Client: My target is a ubiquitin 3 binding protein But2 C-terminal domain-containing protein from Sordariales, possibly a single domain. The site consists of strands and neighboring loops, and the binder is an antibody Fv.

Target: MHLNTIPTLLLAALTTAPLTTAIPLNTRQPSSSNPTCTHIQPTPSPPRLDLINRPDLSTITTQTLTFNLPSSSSTGPCTLRAHFPPHWEVYDSRVEAGGAPLVVNVFDVDGSGSGGSGGSGALVGSVQFADADADANAAAERDRIVTVGSLACRESMSFRFELASDSIGEVGFVQGYDAGLGVEGGLEVVFGESC

Starting design: VH: EVQLVESGGGLVQPGGSLKLSCAASGFTFSDYGMNWVRQAPGKGLEWVARIRDKGYNYDTYYADSVKDRFTISRDDSKNTAYLQMNNLKTEDTAVYYCARKLLGPFGGIDYWGQGTLVTVSS VL: QTVVTQEPSLTVSPGGTVTLTCGSSTGAVAARNAANWVQQKPGQAPRGLIGSTDDRLSGTPARFSGSLLGGKAALTLSGVQPEDEAEYYCLLIHRFIWVFGGGTKLTVL

Here is the predicted structure of the unmutated complex.
């Protein structure tokens, strides 16, 4: 059961913290409480992920999301994933095919390597955000996690998203807070225990 | 200059049929999904039908009020969308507009035609 | 049947700021409803202003902005001009269902 997150965390660093020292953490903080999973949203948070790969129409888009971690988050790994609460719609439209959802490639912009159509970057992972049921715009009745990959945590992490070259079509979903569902969802970086 | 020009409207009796055309110019018509939207005299806008581009197999969608009576289609070689309207009723009286939808999961509706009037009365 | 509700009319002075809202009978409006705002002046065809909640469409003046506000889609006009007098329709999309609001008549005086 990995849902027992502590959404707040602490940004209470400005007020009272359970354990406080005056130094950067070279002082190892004792784990007198057991922190659960820390969830980091992109900054700035775009309202949506919105990817197109229609080379037949000369339209291929990418999108880059940047995650800024608290300076005290020095130990890894960091995991990039999508969290889709119940009823979170994922739009997935395929050109000329039924069956499996479209594949999105995700690159660490600061990594070395040959990136896809969007330039350099090291591949972090390839994922299908839509549920394996093939209906476009279908929403799952259950909570879903789609893990992209894990890497060493850095204070600033930027990832470029693009459809795989043989995934012809469109993928999209709301990123961040959905007022209609009353919850947050979409892409996040997580670290800590019980992630 | 993007232009959409509707034609084929006119007077018809209840139970009759009409076919509307929407001629497109100033853009690559085959790249876009197309819609029909109507406006009854003195009333607001009502979505009627949608057709997707060839890459999405020309999939079609209809409002419940016209389902099974109206058929949207397109001929990309003529840059034209169509609305075949059968078994017309007096409540189908409206100005009929065609409108272009931008590509993308959340793409907006950016350009509209000037409309063609359909009057269904005995 | 989903009902999309807009203020029937609003009045604003030239140079003023006004916000039009768009609510849904099915619950709070969110980005997944991909709200569109459409302007129609008397005797004219509609014109798209905003798509995808907040994206200005081609040719839309910068004084128009879209947002989500208090569980509704919102269109804000800042620095209203006399030529902004028109009817404004909201369109909400969910899956394959498209529903227009009843329209807001904006008077600039």
């Amino acid at each position: 059961m990995h849902l027992n997150t502590i959404p707040t965390l602490l940004l209470a660093a400005l007020t009272t913290a359970p354990l406080t020292t005056a130094i950067p953490l070279n002082t190892r903080q004792p784990s007198s409480s057991n922190p659960t999973c820390t969830h980091i949203q992109p900054t700035p948070s775009p309202p949506r992920l919105d990817l197109i790969n229609r080379p037949d129409l000369s339209t291929i888009t990418t999108q880059t999301l940047t995650f800024n971690l608290p300076s005290s988050s020095s130990t890894g790994p960091c995991t990039l994933r999508a969290h889709f609460p119940p009823h979170w719609e994922v739009y997935d439209s395929r050109v000329e095919a039924g069956g499996a959802p479209l594949v999105v490639n995700v690159f660490d912009v600061d990594g070395s390597g040959s990136g896809g159509s969007g330039g350099s970057g090291a591949l972090v992972g390839s994922v299908q955000f839509a549920d394996a049921d093939a209906d476009a715009n279908a929403a799952a009745e259950r909570d879903r996690i789609v893990t992209v990959g894990s890497l060493a945590c850095r204070e600033s992490m930027s990832f470029r998203f693009e459809l795989a070259s043989d995934s012809i079509g469109e993928v999209g979903f709301v990123q961040g807070y959905d007022a209609g569902l009353g919850v947050e969802g979409g892409l996040e970086v997580v670290f800590g225990e019980s992630c | 200059e993007v232009q959409l020009v509707e034609s084929g409207g006119g007077l018809v009796q209840p139970g009759g049929s009409l076919k509307l055309s929407c001629a497109a110019s100033g853009f690559t018509f085959s790249d876009y999904g197309m819609n029909w939207v109507r406006q009854a005299p003195g009333k607001g806008l009502e979505w009627v039908a949608r057709i997707r581009d060839k890459g999405y197999n020309y999939d079609t969608y209809y409002a419940d009020s016209v389902k099974d009576r109206f058929t949207i289609s397109r001929d990309d070689s003529k840059n034209t969308a169509y609305l075949q309207m059968n078994n017309l009723k007096t409540e189908d009286t409206a100005v009929y507009y065609c409108a272009r939808k931008l590509l993308g999961p959340f793409g907006g509706i950016d350009y509209w035609g000037q409309g063609t009037l359909v009057t269904v009365s005995s | 049947q989903t009902v999309v509700t807009q203020e029937p009319s609003l009045t604003v002075s030239p140079g003023g700021t006004v916000t039009l809202t768009c609510g849904s009978s099915t619950g709070a409006v969110a980005a997944r409803n991909a709200a569109n705002w459409v302007q129609q002046k008397p005797g004219q065809a509609p014109r798209g202003l905003i798509g995808s909640t907040d994206d200005r469409l081609s040719g839309t003046p910068a004084r128009f902005s879209g947002s989500l506000l208090g569980g509704k889609a919102a269109l804000t006009l800042s620095g209203v001009q006399p030529e902004d007098e028109a009817e404004y329709y909201c369109l909400l999309i969910h899956r394959f269902i498209w529903v227009f609001g009843g329209g807001t008549k904006l008077t600039v005086l």

Consultant: All structures and outcomes here are computed, not measured, with each effect inferred by comparing modelled interfaces. Numbering is sequential along each chain. Binder residues are marked VH or VL; unmarked ones are the target's.

Initially, VH Arg52 forms a salt bridge with Glu170, and VH Asp53 with Arg54. In CDR-H3, VH Leu103, VH Pro105 and VH Phe106 lie against the strands. VL Arg32 pairs with Asp178, and VL Asp54 and VL Asp55 with Arg48. Each mutant is compared with the template, the best design so far.

Client: What do VH Arg52Asn and VH Phe106Trp do?

Consultant: They are predicted to impair binding severely. VH Arg52, in CDR-H2, holds Ser93 and Glu170, while VH Phe106 rests against Arg48, Asp50, Gly172 and Phe173. The mutant cannot be placed reliably, so lost charge and added bulk are only possible causes.

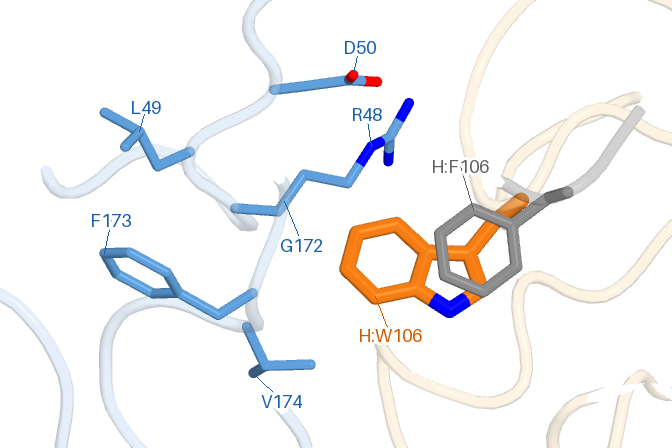
VH Phe106Trp near Arg48, Asp50 and Phe173, with the old side chain gray, the new one orange and target residues blue. Throughout, dashed lines are the polar contacts of just the one model drawn; the text counts only contacts that most of the models share.

Client: And VL Ala30Ser, in CDR-L1?

Consultant: Computed binding goes up. Alanine only grazes the loop from Asp178 to Gly180, whereas serine settles against Asp178, perhaps because a hydroxyl suits that acidic neighbor. This becomes the template.

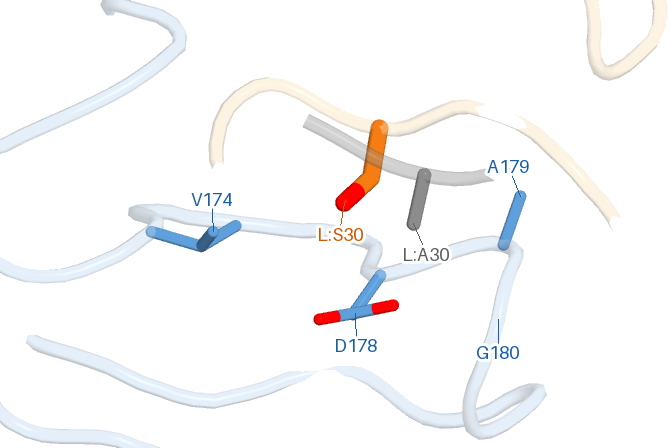
VL Ala30Ser beside Asp178, Ala179 and Gly180.

Client: What about VH Leu102Gly, VH Leu103Phe, VH Pro105Phe and VL Ser30Val?

Consultant: That mutant underperforms badly in silico. VH Leu103 nestles among Ile52, Arg54, Leu57, Thr59 and Glu170, but phenylalanine merely skims that patch, suggesting a shape mismatch. VH Phe105 meets Tyr91, VL Val30 meets Asp178 and Ala179, and VH position 102 has no lasting contact either way. No single substitution can be blamed.

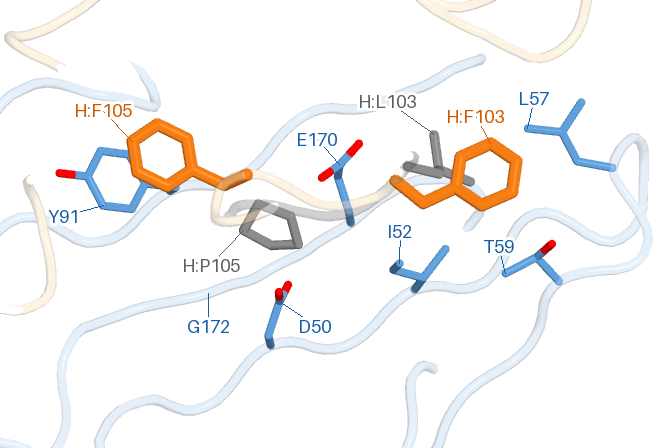
VH Pro105Phe and VH Leu103Phe with Ile52, Leu57, Tyr91 and Glu170.

Client: How about VH Pro105Phe with VL Val29Ser?

Consultant: The pair is predicted to stabilize the complex, and both carry forward. The binder shifts, and VH Phe105 reaches beyond Tyr91 to Asp92 and Ser93. It and VH Phe106 gain backbone hydrogen bonds to Asp50. A broad ring and a backbone NH, which proline lacks, plausibly help. VL position 29 moves from brushing Ala179 to brushing His87 and Leu181, and may share the credit.

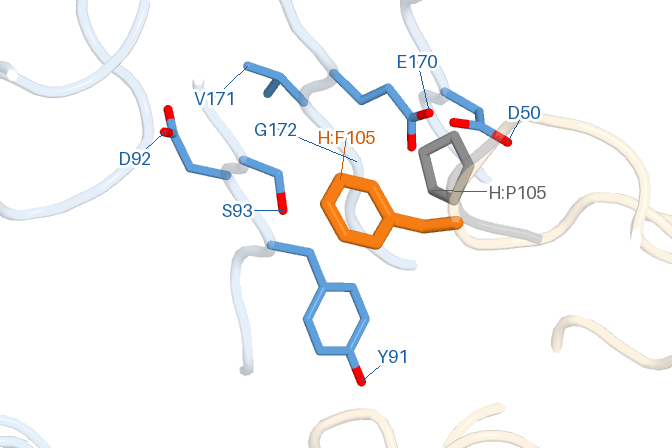
VH Pro105Phe with Asp50, Tyr91, Asp92 and Ser93.

Client: What happens with VL Ala31Arg, VL Arg32Ser, VL Asn33Gly and VL Phe96Arg?

Consultant: They are predicted to improve binding, giving a new template. VL Ser32 gives up the Asp178 salt bridge, but VL Arg31 now lies against that aspartate, perhaps preserving a favorable charge nearby. VL Gly33 stays marginal, and VL Arg96 loses a faint contact with Ser93. In CDR-L3, VL Arg95 trades its Glu89 salt bridge for packing against Tyr91. These exchanges do not clearly explain the gain.

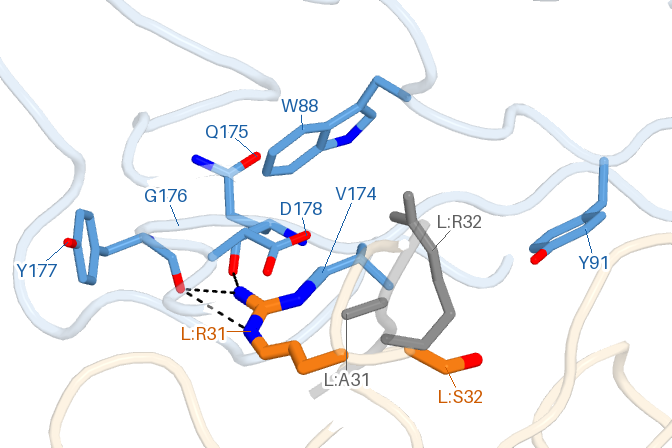
VL Arg32Ser and VL Ala31Arg near Tyr91, Val174 and Asp178.

Client: And VH Arg52Gln, VH Asp53Tyr, VL Thr26Leu and VL Ser30Tyr?

Consultant: Computed binding goes down sharply. The binder moves, and CDR-H2 loses its salt bridges to Glu170 and Arg54, although VH Tyr53 hydrogen-bonds to Arg54. Both VL positions lose only glancing contacts. Removing the complementary charges is a likely cause, though not an isolated one.

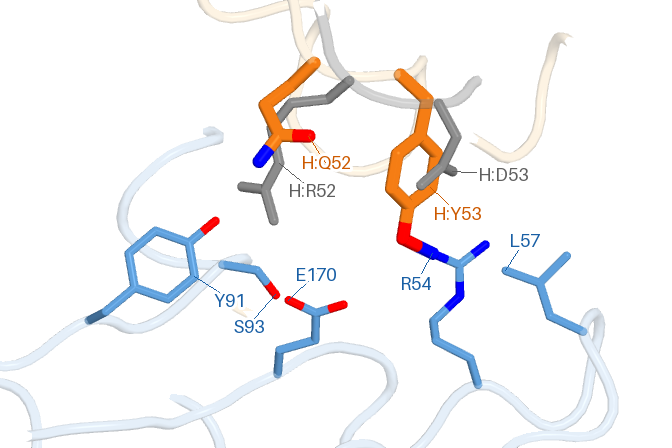
VH Asp53Tyr and VH Arg52Gln with Arg54, Ser93 and Glu170.

Client: What does VH Gly55Ile do alone?

Consultant: It is predicted to destabilize the complex greatly. In the template, this CDR-H2 glycine bonds backbone to backbone with Glu96. Isoleucine instead leans on Arg54 and Ile168, while VH Arg52 loses its hydrogen bond to Ser93, and VH Tyr56 its bond to Arg54. The loop probably needs glycine's small size or backbone freedom.

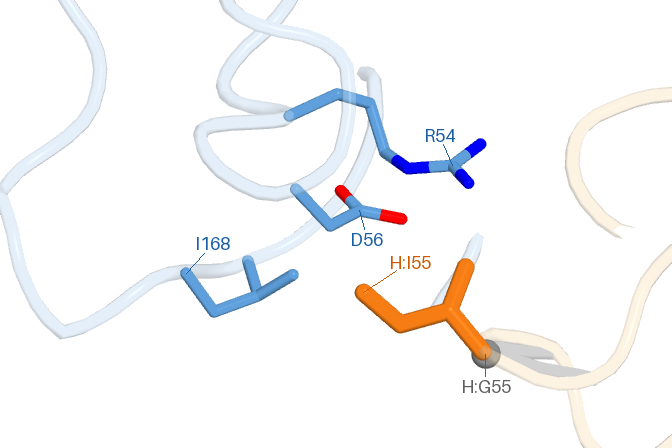
VH Gly55Ile near Arg54, Asp56 and Ile168, with the old binder laid onto the new pose.

Client: Suppose we combine VH Asp53Phe, VH Tyr56Gly, VH Leu103Val and VL Arg31Lys?

Consultant: In silico, that underperforms by a wide margin. The Arg54 salt bridge disappears, as does the tyrosine's broad contact with Ser93, Arg94, Val95 and Glu170. The shorter VH Val103 retains only Ile52 and Leu57, and VL Lys31 leaves Asp178. The binder repositions, and any of these losses could matter.

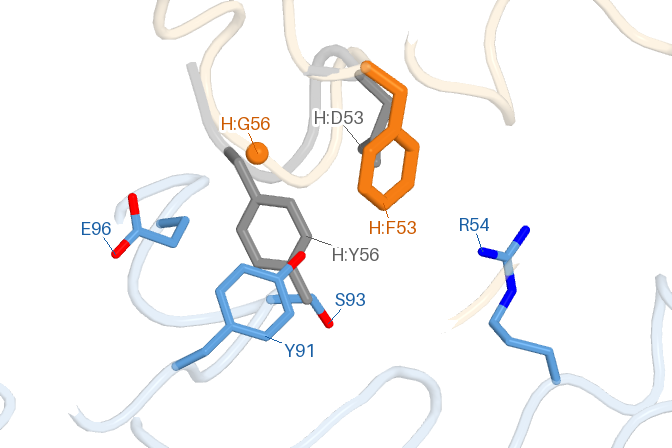
VH Tyr56Gly and VH Asp53Phe near Arg54, Tyr91 and Glu96, with the old binder overlaid on the new pose.

Client: What of VH Gly55Leu with VH Phe106Val?

Consultant: Together they are predicted to impair binding heavily. Leucine swaps the Glu96 backbone bond for contact with Arg54 and Ile168, as isoleucine does. Valine, probably too short to replace the ring, has no lasting contact, and in the altered pose VH Arg52 parts from Glu170.

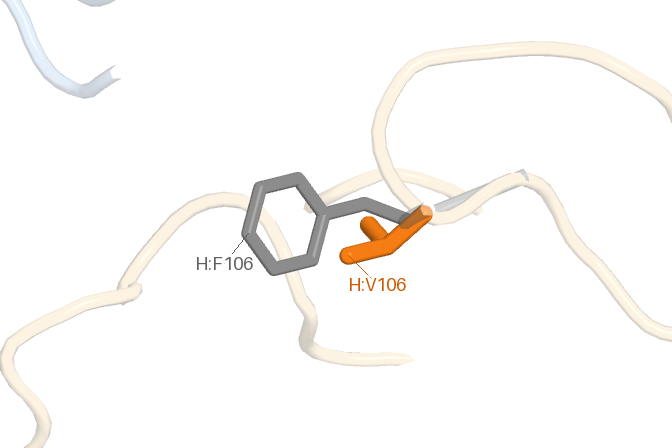
VH Phe106Val, with the old binder overlaid on the new pose and no target residue close enough to draw.

Client: And VH Gly107Asp with VL Ser32Gly?

Consultant: Computed binding goes down steeply. VH Gly107 sits at the edge of Asp50, so an aspartate there may be repelled. VL Gly32 loses light contact with Tyr91 and Val174. The binder shifts, breaking the backbone bonds from VH Gly55 to Glu96, VH Gly104 to Glu170 and VH Phe105 to Asp50, although VH Phe105 gains one to Glu170.

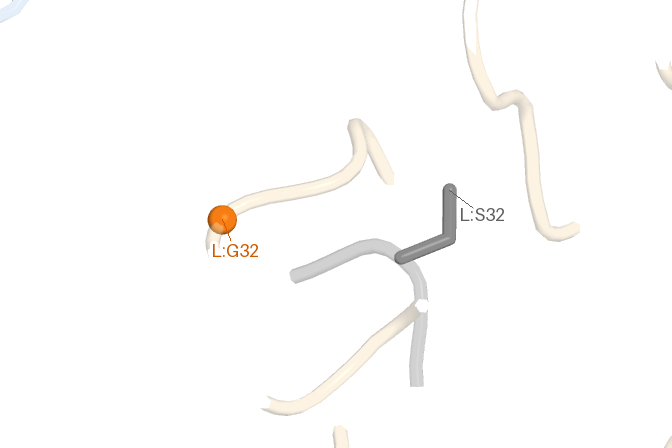
VL Ser32Gly, with the old binder superposed on the new pose and no target residue in drawing range.

Client: How does VL Ser29Arg fare?

Consultant: Predicted binding is essentially unchanged, so the template stays. Serine brushes Leu181, whereas arginine hydrogen-bonds to His87 and forms a salt bridge with Glu141. The cost of ordering and desolvating a long charged side chain may cancel those gains.

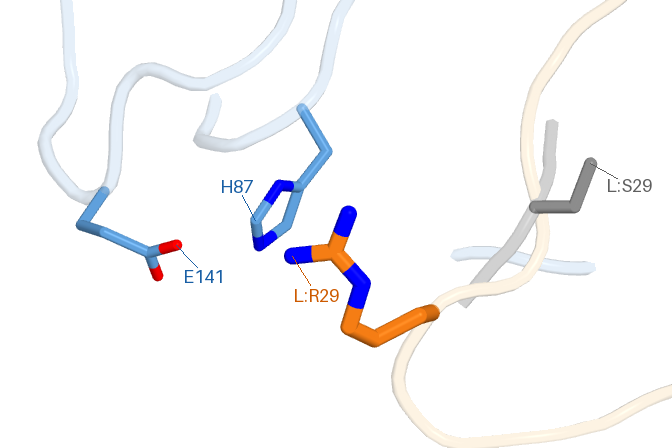
VL Ser29Arg with His87 and Glu141, the old binder laid onto the new pose.

Client: What about VL Thr53Phe, in CDR-L2?

Consultant: It performs about the same in silico and is not kept. Threonine touches Pro47, and the ring adds Arg48 and Val174. CDR-L1 gains contacts too, but hydrogen bonds from VH Tyr56 to Arg54 and VH Phe105 to Asp50 vanish, possibly offsetting them.

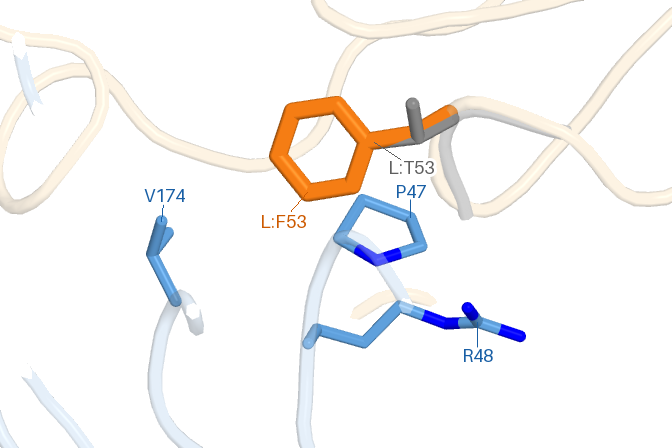
VL Thr53Phe with Pro47, Arg48 and Val174.

Client: And VH Gly55Ser with VL Arg31Leu?

Consultant: This mutant is predicted to destabilize the complex. VL Leu31 adds Val174 packing and a backbone bond to Asp178. VH Ser55 bonds to Arg54 and touches Val95, but forfeits the Glu96 bond. Given the isoleucine result, replacing glycine is the likelier cause.

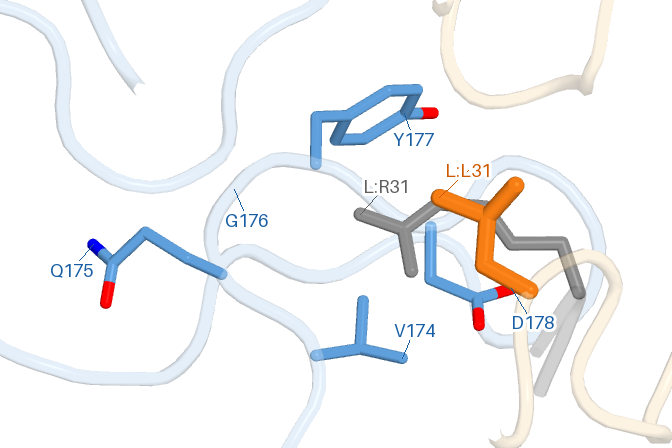
VL Arg31Leu beside Val174, Tyr177 and Asp178.

Client: What does VL Ser30Ala do?

Consultant: Computed binding holds roughly level, and the template keeps serine. Either residue only grazes the Asp178 loop here, so serine's earlier advantage seems to depend on its surroundings, which now differ.

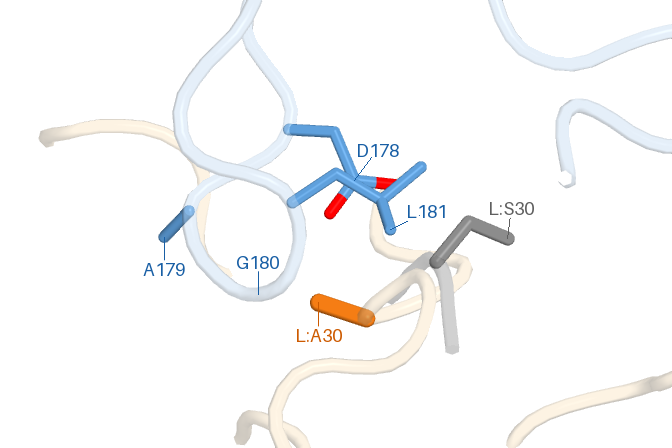
VL Ser30Ala near Asp178, Gly180 and Leu181.

Client: How about VH Phe106Val with VL Gly33Tyr?

Consultant: They are predicted to impair binding strongly. Valine keeps Arg48 but loses Asp50, Tyr91, Gly172 and Phe173. VL position 33 goes from skimming Val174 to skimming Arg48 as the binder moves. Losing the ring again looks costly, although the tyrosine's bulk may contribute.

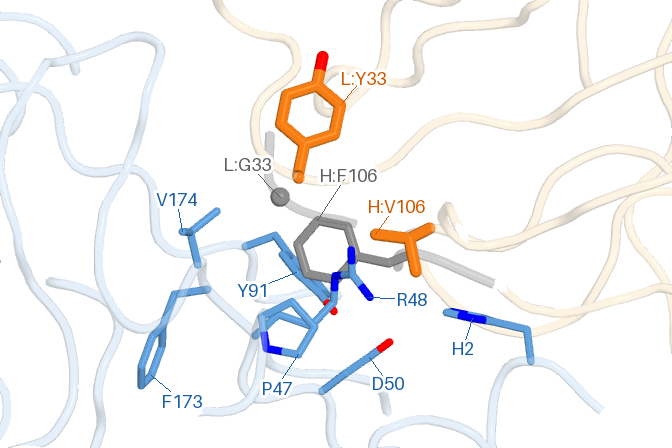
VH Phe106Val and VL Gly33Tyr with Arg48, Asp50, Tyr91 and Phe173.

Client: And VL Ser29Val?

Consultant: Computed binding goes down. Valine loses serine's faint Leu181 contact, and the backbone bonds from VH to Glu96 and Asp50 disappear. Since arginine is tolerated, a polar residue here may support the interface indirectly. This reversal suggests that VL Ser29 contributes to its earlier joint gain with VH Phe105.

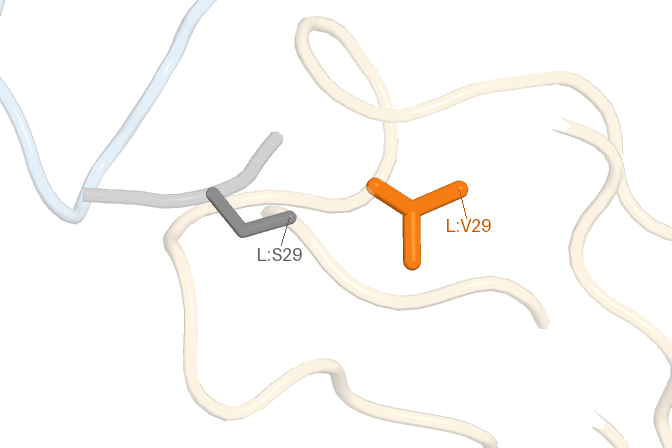
VL Ser29Val, with the old binder overlaid on the new pose and no target residue near enough to show.

Client: Which design is best overall?

Consultant: The template carrying VH Pro105Phe, VL Val29Ser, VL Ala30Ser, VL Ala31Arg, VL Arg32Ser, VL Asn33Gly and VL Phe96Arg. It far outperforms the starting design in silico, and its interface is confidently predicted.

Final design: VH: EVQLVESGGGLVQPGGSLKLSCAASGFTFSDYGMNWVRQAPGKGLEWVARIRDKGYNYDTYYADSVKDRFTISRDDSKNTAYLQMNNLKTEDTAVYYCARKLLGFFGGIDYWGQGTLVTVSS VL: QTVVTQEPSLTVSPGGTVTLTCGSSTGASSRSGAANWVQQKPGQAPRGLIGSTDDRLSGTPARFSGSLLGGKAALTLSGVQPEDEAEYYCLLIHRRIWVFGGGTKLTVL

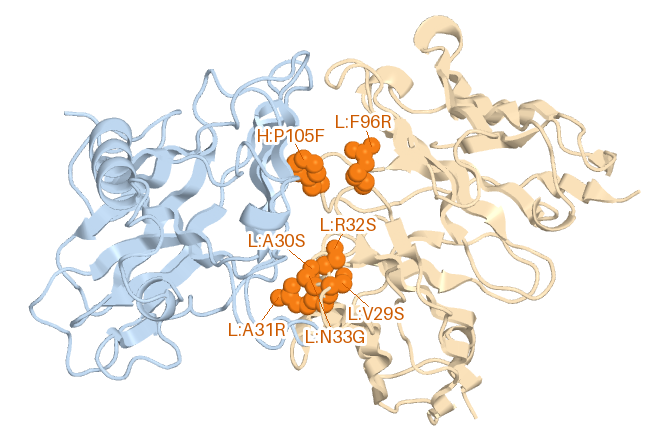
The final complex, with the target pale blue, the binder pale orange and side chains that differ from the start as orange spheres.

Client: So what does this target want from a binder?

Consultant: The predictions favor a hydrophobic CDR-H3 across the strands: VH Leu103 by Ile52 and Leu57, with VH Phe105 and VH Phe106 around Tyr91 and their backbones bonded to Asp50. In CDR-H2, they favor complementary charges, VH Arg52 for Glu170 and VH Asp53 for Arg54, alongside VH Gly55 and the aromatic VH Tyr56. VL appears more tolerant, with a preference for polarity at its position 29, while VL Asp54 pairs with Arg48 and VL Arg31 lies against Asp178.

They disfavor replacing VH Gly55 or returning valine to VL position 29. Less certainly, because the evidence comes from combined substitutions, they also disfavor neutralizing the CDR-H2 charges, resizing VH Leu103 or VH Phe106, and placing an acid beside Asp50. Extra contacts bring no predicted benefit when they come at the expense of this core.